A helical methionine lies at the heart of the binding site on this target, a RidA family protein from Gammaproteobacteria, with phenylalanine- and proline-bearing loops nearby. A 94-residue minibinder met this surface mainly through its third helix. Every structure and outcome below was computed, and none was measured.

Target sequence: MSNYAVDPDGLFKFDGFHQVMVSTGTKTIYIAGQVAFDKDMNFVGKGDYKAQAVQAFQNIAIAVQAAEATPHDVVSSTIYIKGLNADAVQQVMMGMATALEGQPFPAHAYNIVGVAALSDPDVLIEVSAIAVTN

Starting binder sequence: GGKLLKSLLSLREMIDESREIIKYLKENGEDKEKLDKKNKQLDKMKEYIDEQIEKVKNGELDDNFVNMFLKAAAIVVVYGKAELKYAKKKKEAQ

Predicted structure:
């Protein structure tokens, strides 16, 4: 196994994310920030945090597959949210949880960061990720 | 406060739904120790959520409020329920 989680006793723990992911694989995949645009630059989910999260995580899945990896190889990500509040986080988590054809994008080491603006006025969420495989 | 209150009440409902799914999984041979740990985590989140509901009702929080624990609650409760539903669906297909 090239990737595994370590949730040490000295850090708080809860299901759905990992404090530490360890990679011993030989291929590191750096994925540009993904927003809710499809391959034709059609914007998905205007005003809708959940729909934008679904599309953004689907785009991460497309990116890793192009590098001959899977979403399970994602070890780190940052989730940027414009207009951060409790409801927005809840909707984004619903999107992450259903992004893979209604199935959860795998848990990994990630953080959620509120931002004042993203690359387009309609963009509510952007996801940056790193994957590792062999 | 009304949007935040609806979000908190939704989380509480999802905890109740998650407990029913956990009960099913335990009765159908899934790892009881892991599921008991999940129930304890949900208990902790419910206690915190109930505290926030009281603060909202007292006018102490508004719809822009968020902190580390509310982010954790979204992960544990919302994402966690989806994982539990997926596990149940797989078990039912066996």
């Amino acid at each position: 196994m090239s990737n595994y989680a370590v949730d040490p006793d000295g850090l708080f723990k809860f299901d759905g994310f990992h404090q530490v992911m360890v990679s011993t694989g030989t291929k590191t995949i750096y994925i540009a920030g993904q927003v809710a645009f499809d391959k034709d630059m059609n914007f998905v989910g205007k005003g809708d945090y959940k729909a934008q999260a679904v599309q953004a995580f689907q785009n991460i899945a497309i990116a890793v597959q192009a590098a001959e990896a899977t979403p399970h190889d994602v070890v780190s990500s940052t989730i940027y949210i414009k207009g951060l509040n409790a409801d927005a986080v809840q909707q984004v988590m619903m999107g992450m949880a259903t992004a893979l054809e209604g199935q959860p994008f795998p848990a990994h080491a990630y953080n959620i960061v509120g931002v004042a603006a993203l690359s387009d006025p309609d963009v509510l969420i952007e996801v940056s990720a790193i994957a590792v495989t062999n | 406060g009304g949007k935040l209150l609806k979000s908190l009440l939704s989380l509480r409902e999802m905890i109740d739904e998650s407990r029913e799914i956990i009960k099913y999984l335990k009765e159908n041979g899934e790892d009881k120790e892991k599921l008991d740990k999940k129930n304890k985590q949900l208990d902790k989140m419910k206690e915190y959520i109930d505290e926030q509901i009281e603060k909202v009702k007292n006018g102490e929080l508004d719809d822009n409020f968020v902190n580390m624990f509310l982010k954790a609650a979204a992960i544990v409760v919302v994402y966690g329920k989806a994982e539990l539903k997926y596990a149940k669906k797989k078990k039912e297909a066996q």

In the starting model, binder Ala74, Ile75 and Val78 surrounded that methionine, target Met93, while binder Tyr79 hydrogen-bonded to the backbone of target Phe105 and Ala107. Each candidate introduced replacements into the best binder design so far.

## Candidate 1

Changing lysine 3 to arginine and valine 66 to glutamate produced looser predicted binding than the starting design. Binder Arg3 still touched target Asp87, while binder Glu66 traded packing against target Ala86 for a hydrogen bond to its backbone. Binder Ala74 lost target Val89 and Met93, and binder Lys71 lost its hydrogen bond to target Ile112, suggesting a poorly seated third helix.

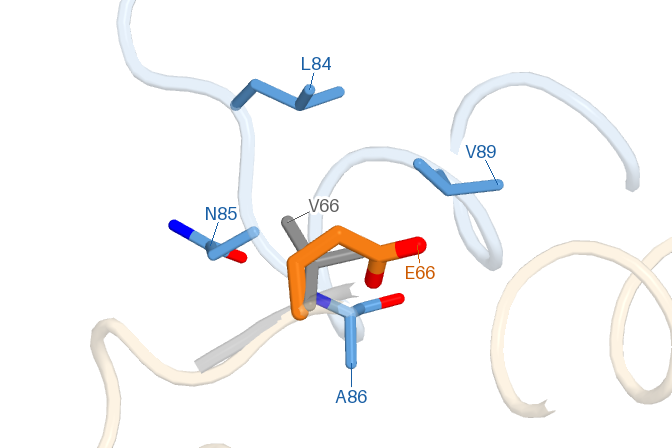
Valine 66 to glutamate, with the old side chain gray, the new one orange, and target Leu84, Asn85, Ala86 and Val89 blue. Here and below, any dashes link polar atoms that lie close in one sampled model; a bond that most other predictions lack is treated as absent in the text.

## Candidate 2

The variant with alanine 82 to serine and glutamate 83 to arginine showed greatly reduced predicted binding. Binder Ala82 had rested against target Ala97, and binder Glu83 had grazed target Pro104. No reliable complex emerged, leaving the roles of added polarity and reversed charge unresolved.

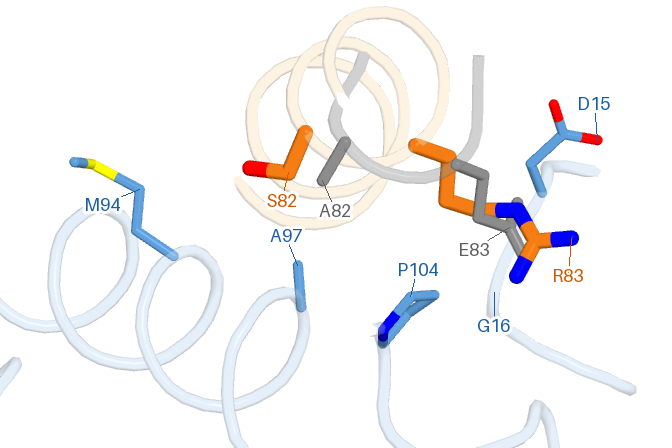
Alanine 82 to serine and glutamate 83 to arginine, with target Asp15, Ala97 and Pro104.

## Candidate 3

Leucine 11 to serine, valine 76 to isoleucine and glutamate 83 to methionine, versus the best design so far, gave much weaker predicted binding. Binder Leu11 had contacted target Gln90, and binder Val76 target Phe14. Lost packing or crowding were possible causes, but the binder could not be placed confidently.

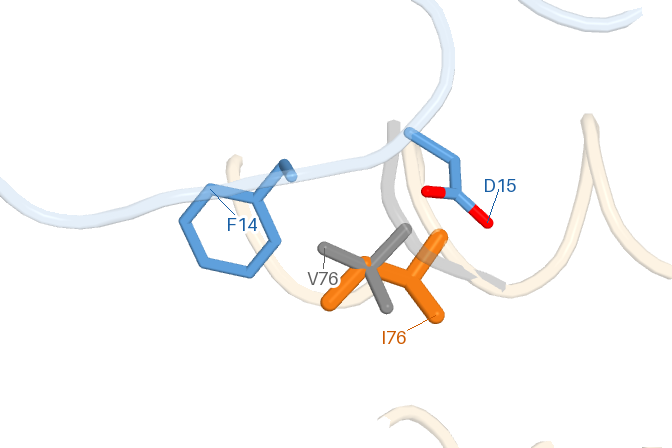
Valine 76 to isoleucine, beside target Phe14 and Asp15.

## Candidate 4

Carrying methionine 68 to leucine, valine 78 to tyrosine and tyrosine 79 to leucine, the binder was severely impaired in predicted binding. Its placement was uncertain. Leucine lacks the hydroxyl with which binder Tyr79 presumably gripped the target backbone, and tyrosine may have been too bulky for binder Val78's place against target Gln90, Met93 and Met94.

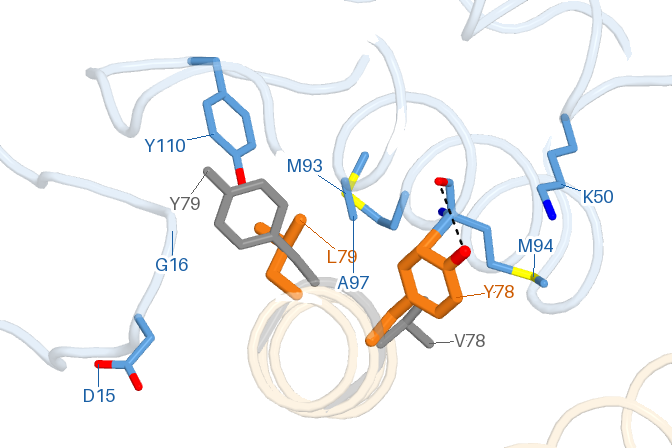
Valine 78 to tyrosine and tyrosine 79 to leucine, with target Gly16, Met93, Met94 and Ala97.

## Candidate 5

The binder bearing leucine 11 to serine, methionine 14 to phenylalanine and valine 78 to alanine was predicted to underperform the best design so far by a wide margin. Binder Ser11 hydrogen-bonded to target Gln90, but binder Ala78 lost that residue and binder Phe14 found no steady partner. Thinner packing may have contributed, as may repulsion from binder Glu83, now near target Asp15.

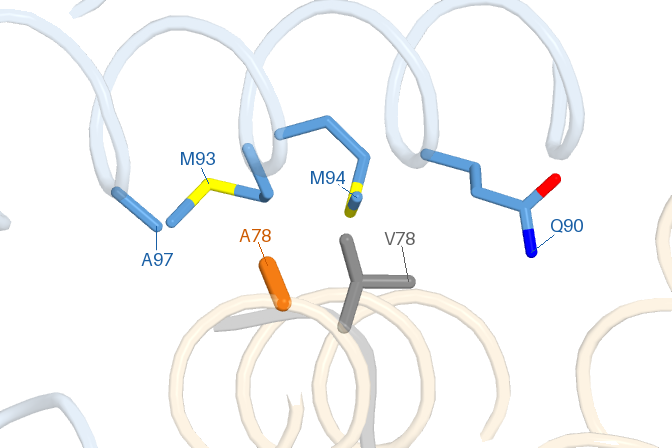
Valine 78 to alanine, with target Gln90, Met93, Met94 and Ala97.

## Candidate 6

Tighter binding was computed for tyrosine 24 to tryptophan, phenylalanine 65 to tyrosine and alanine 82 to glycine, and all three were carried forward. Binder residue 24 remained off the interface, residue 65 kept its backbone hydrogen bond to target Ala86, and binder Gly82 only brushed target Ala97. These contacts did not explain the gain.

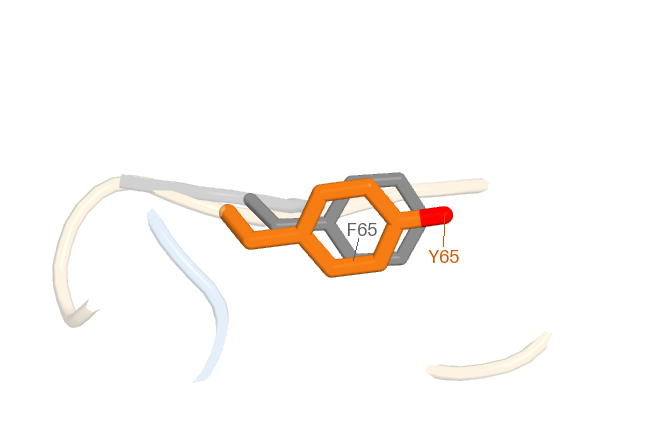
Phenylalanine 65 to tyrosine, with no target residue close enough to draw.

## Candidate 7

Changing lysine 3 to histidine and tyrosine 79 to tryptophan produced far looser predicted binding than candidate 6. Binder Trp79 kept the hydrogen bond to target Phe105 but lost target Ala107, Met93 and Met96, suggesting that the larger ring fitted poorly. Binder His3 scarcely reached target Asp87, which also lost its hydrogen bond from binder Ser7.

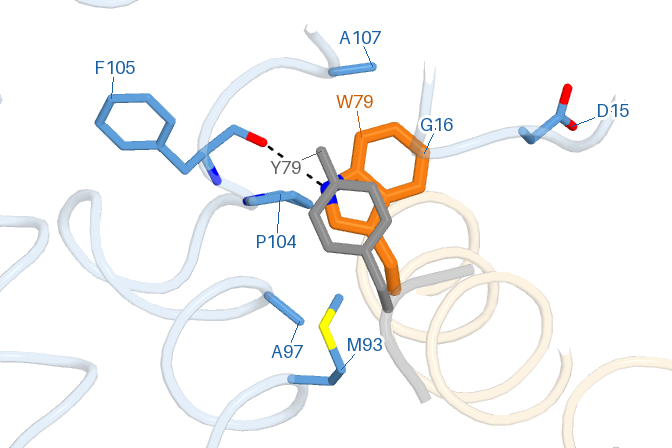
Tyrosine 79 to tryptophan, with target Met93, Pro104, Phe105 and Ala107.

## Candidate 8

The variant with lysine 3 to leucine and arginine 19 to tyrosine showed essentially unchanged predicted binding and was not retained. Binder Leu3 lay against target Asp87 as lysine had, suggesting that positive charge was dispensable there. Binder residue 19 had no lasting target contact in either form.

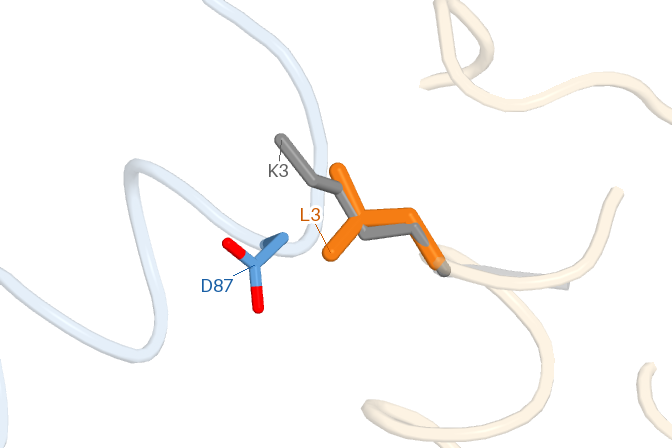
Lysine 3 to leucine, beside target Asp87.

## Candidate 9

Glutamine 41 to valine with lysine 89 to methionine, versus the best design so far, gave much weaker predicted binding. Binder Gln41 had touched target Phe14 and hydrogen-bonded to the backbone of target Asp15, which valine's side chain cannot do. Binder Lys89 had only grazed target Gln103. Without a dependable model, the cause remained uncertain.

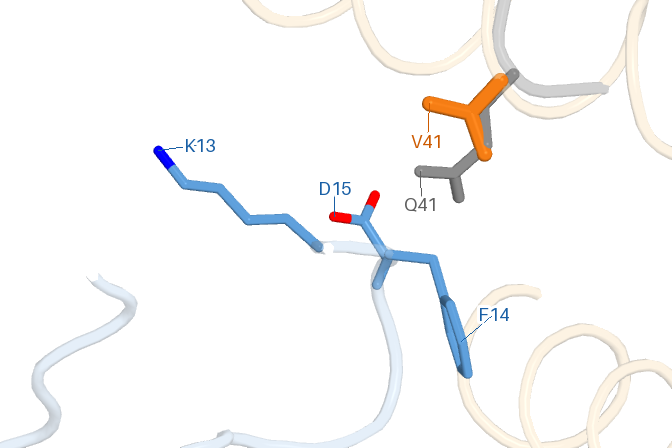
Glutamine 41 to valine, overlaid on the earlier design's pose near target Lys13, Phe14 and Asp15.

## Candidate 10

Carrying lysine 3 to leucine and tyrosine 86 to tryptophan, the binder improved in predicted binding and became the best design so far. Binder Leu3 kept contact with target Asp87, while binder Trp86 covered target Gly102 as well as Gln103 and Pro104. The broader ring plausibly suited this loop, although neither replacement was tested alone.

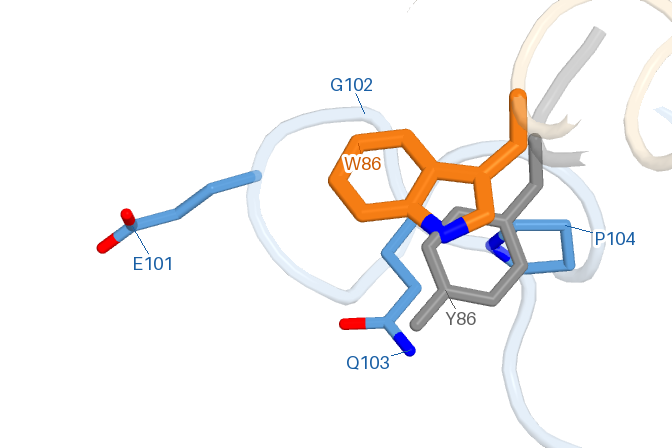
Tyrosine 86 to tryptophan, with target Glu101, Gly102, Gln103 and Pro104.

## Candidate 11

The binder bearing lysine 37 to arginine, valine 66 to leucine and glycine 80 to threonine was predicted to fall far short of candidate 10. Of the original binder residues, only Val66 had steadily engaged the target, at Leu84, Asn85 and Ala86. Added bulk may have disturbed that fit or the binder's fold, but no trustworthy arrangement was obtained.

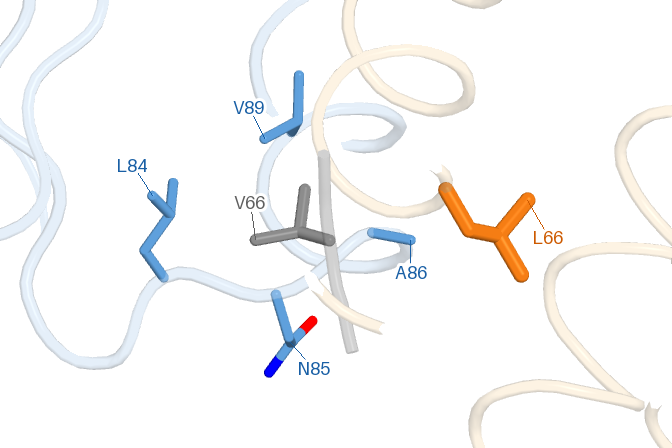
Valine 66 to leucine, overlaid on the earlier design's pose near target Leu84, Asn85 and Ala86.

## Candidate 12

Weaker binding was computed for leucine 11 to asparagine, methionine 68 to leucine and valine 78 to alanine. Binder Leu68 preserved contact with target Phe12. However, binder Asn11 only skimmed target Gln90, and binder Ala78 hardly reached target Gln90, Met93 and Met94, suggesting that the target helix was left underpacked.

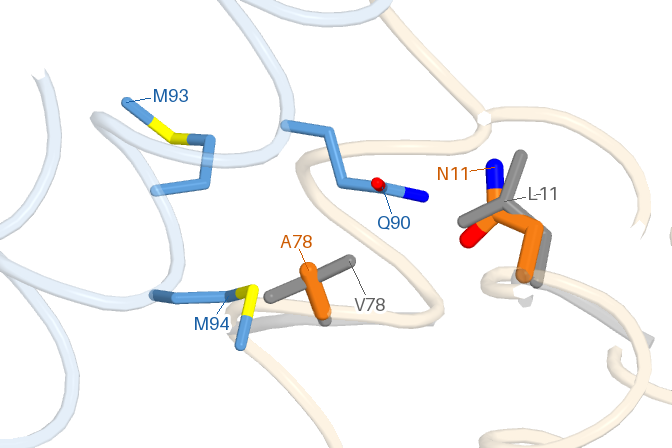
Valine 78 to alanine and leucine 11 to asparagine, with target Gln90, Met93 and Met94.

## Candidate 13

Changing serine 7 to aspartate, alanine 74 to isoleucine and tyrosine 79 to leucine produced far looser predicted binding than the best design so far. The complex could not be modelled reliably. Binder Asp7 may have repelled target Asp87, binder Ile74 may have crowded target Val89 and Met93, and the binder's Tyr79 hydroxyl was again missing.

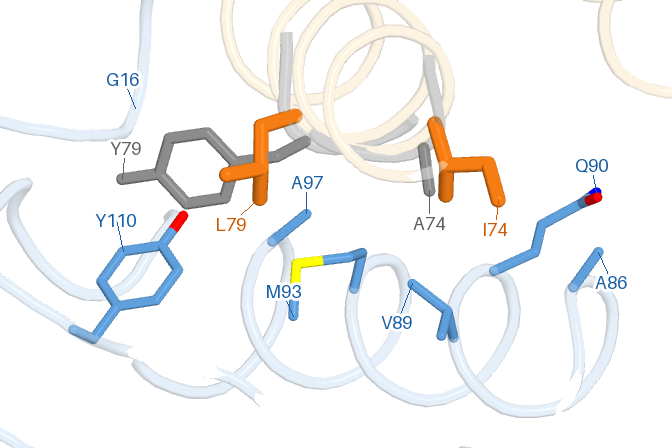
Tyrosine 79 to leucine and alanine 74 to isoleucine, with target Gly16, Val89, Met93 and Ala97.

## Candidate 14

The variant with leucine 3 to methionine, methionine 14 to valine and lysine 71 to arginine showed sharply reduced predicted binding. Binder Arg71 still met target Val89, but binder residues 3 and 7 no longer lay against target Asp87, and binder Val14 had no steady contact. Binder Val66 and Ile75 lost target Ala86 and Phe14, respectively, suggesting widespread loosening.

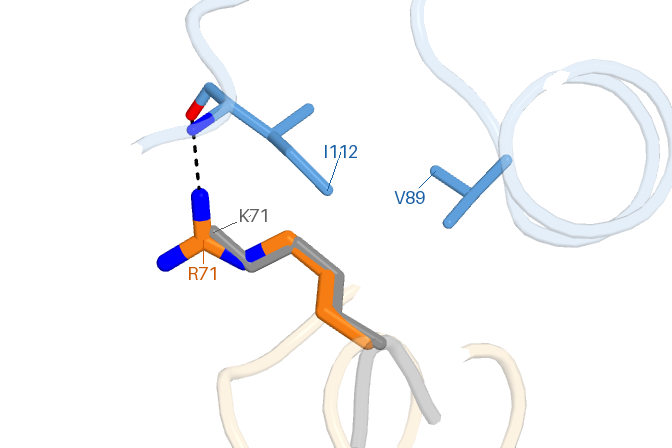
Lysine 71 to arginine, beside target Val89 and Ile112.

## Candidate 15

Arginine 19 to tyrosine with lysine 37 to arginine, versus the best design so far, gave weaker predicted binding. Neither position steadily touched the target before or after, and binder Lys71 gained a hydrogen bond to the backbone of target Ile112. The contacts left the decline unexplained.

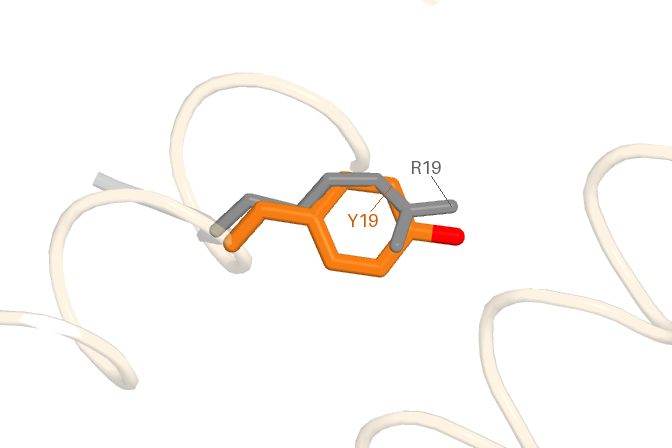
Arginine 19 to tyrosine, with no target residue near enough to show.

## Candidate 16

Carrying lysine 32 to glutamate and phenylalanine 69 to lysine, the binder was about unchanged in predicted binding, and neither replacement was kept. Both positions stayed outside the interface, which may explain the tolerance, although binder Met68 lost contact with target Phe12.

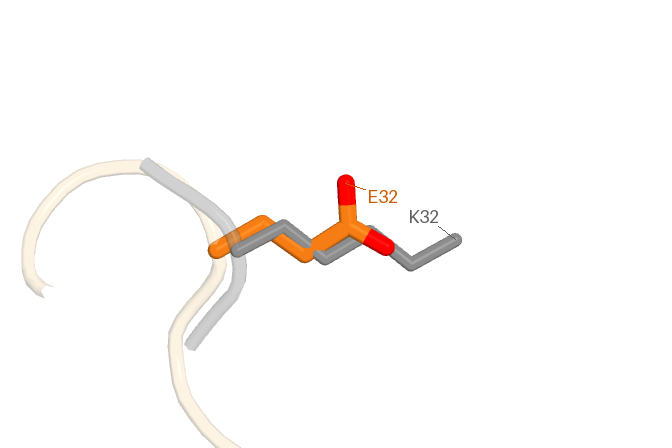
Lysine 32 to glutamate, with no target residue within drawing range.

## Candidate 17

The binder bearing isoleucine 75 to leucine and valine 78 to isoleucine greatly underperformed the best design so far in prediction. Binder Ile75 had bridged target Phe14, Gly16, Met93 and Tyr110, while binder Val78 had lain against the target helix. No convincing complex was found despite the conserved hydrophobicity, suggesting that shape mattered at one or both positions.

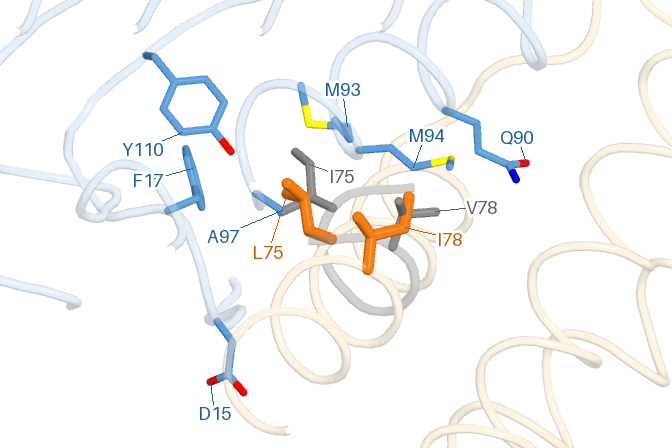
Isoleucine 75 to leucine and valine 78 to isoleucine, with target Gln90, Met93, Met94 and Tyr110.

## Final design and target preferences

Candidate 10 was best overall, with far better predicted binding than the starting binder, from which it differed by Leu3, Trp24, Tyr65, Gly82 and Trp86.

Final binder sequence: GGLLLKSLLSLREMIDESREIIKWLKENGEDKEKLDKKNKQLDKMKEYIDEQIEKVKNGELDDNYVNMFLKAAAIVVVYGKGELKWAKKKKEAQ

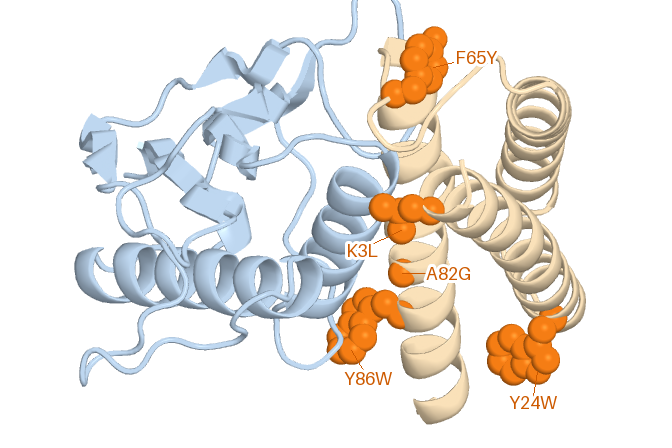
The final complex, with the target pale blue, the binder pale orange and side chains differing from the start as orange spheres.

The predictions favored a closely fitted third helix: binder Ala74, Ile75 and Val78 around target Met93, binder Ala72 and Val76 against target Phe14, and binder Tyr79 combining ring packing with hydrogen bonds to the target backbone. A broad aromatic at binder position 86, over target Gly102 to Pro104, accompanied a gain. Around this core, binder Leu3, Ser7 and Leu11 lined the target helix, binder Val66 met target Leu84 to Ala86, and binder Lys38 and Gln41 supplied a salt bridge and a polar neighbor for target Asp15.

Because replacements always came in groups, individual preferences remained inferences. On that basis, the predictions favored keeping tyrosine at binder position 79, valine at 66 and 78, and leucine at 11, while avoiding larger, smaller or differently branched side chains around target Met93.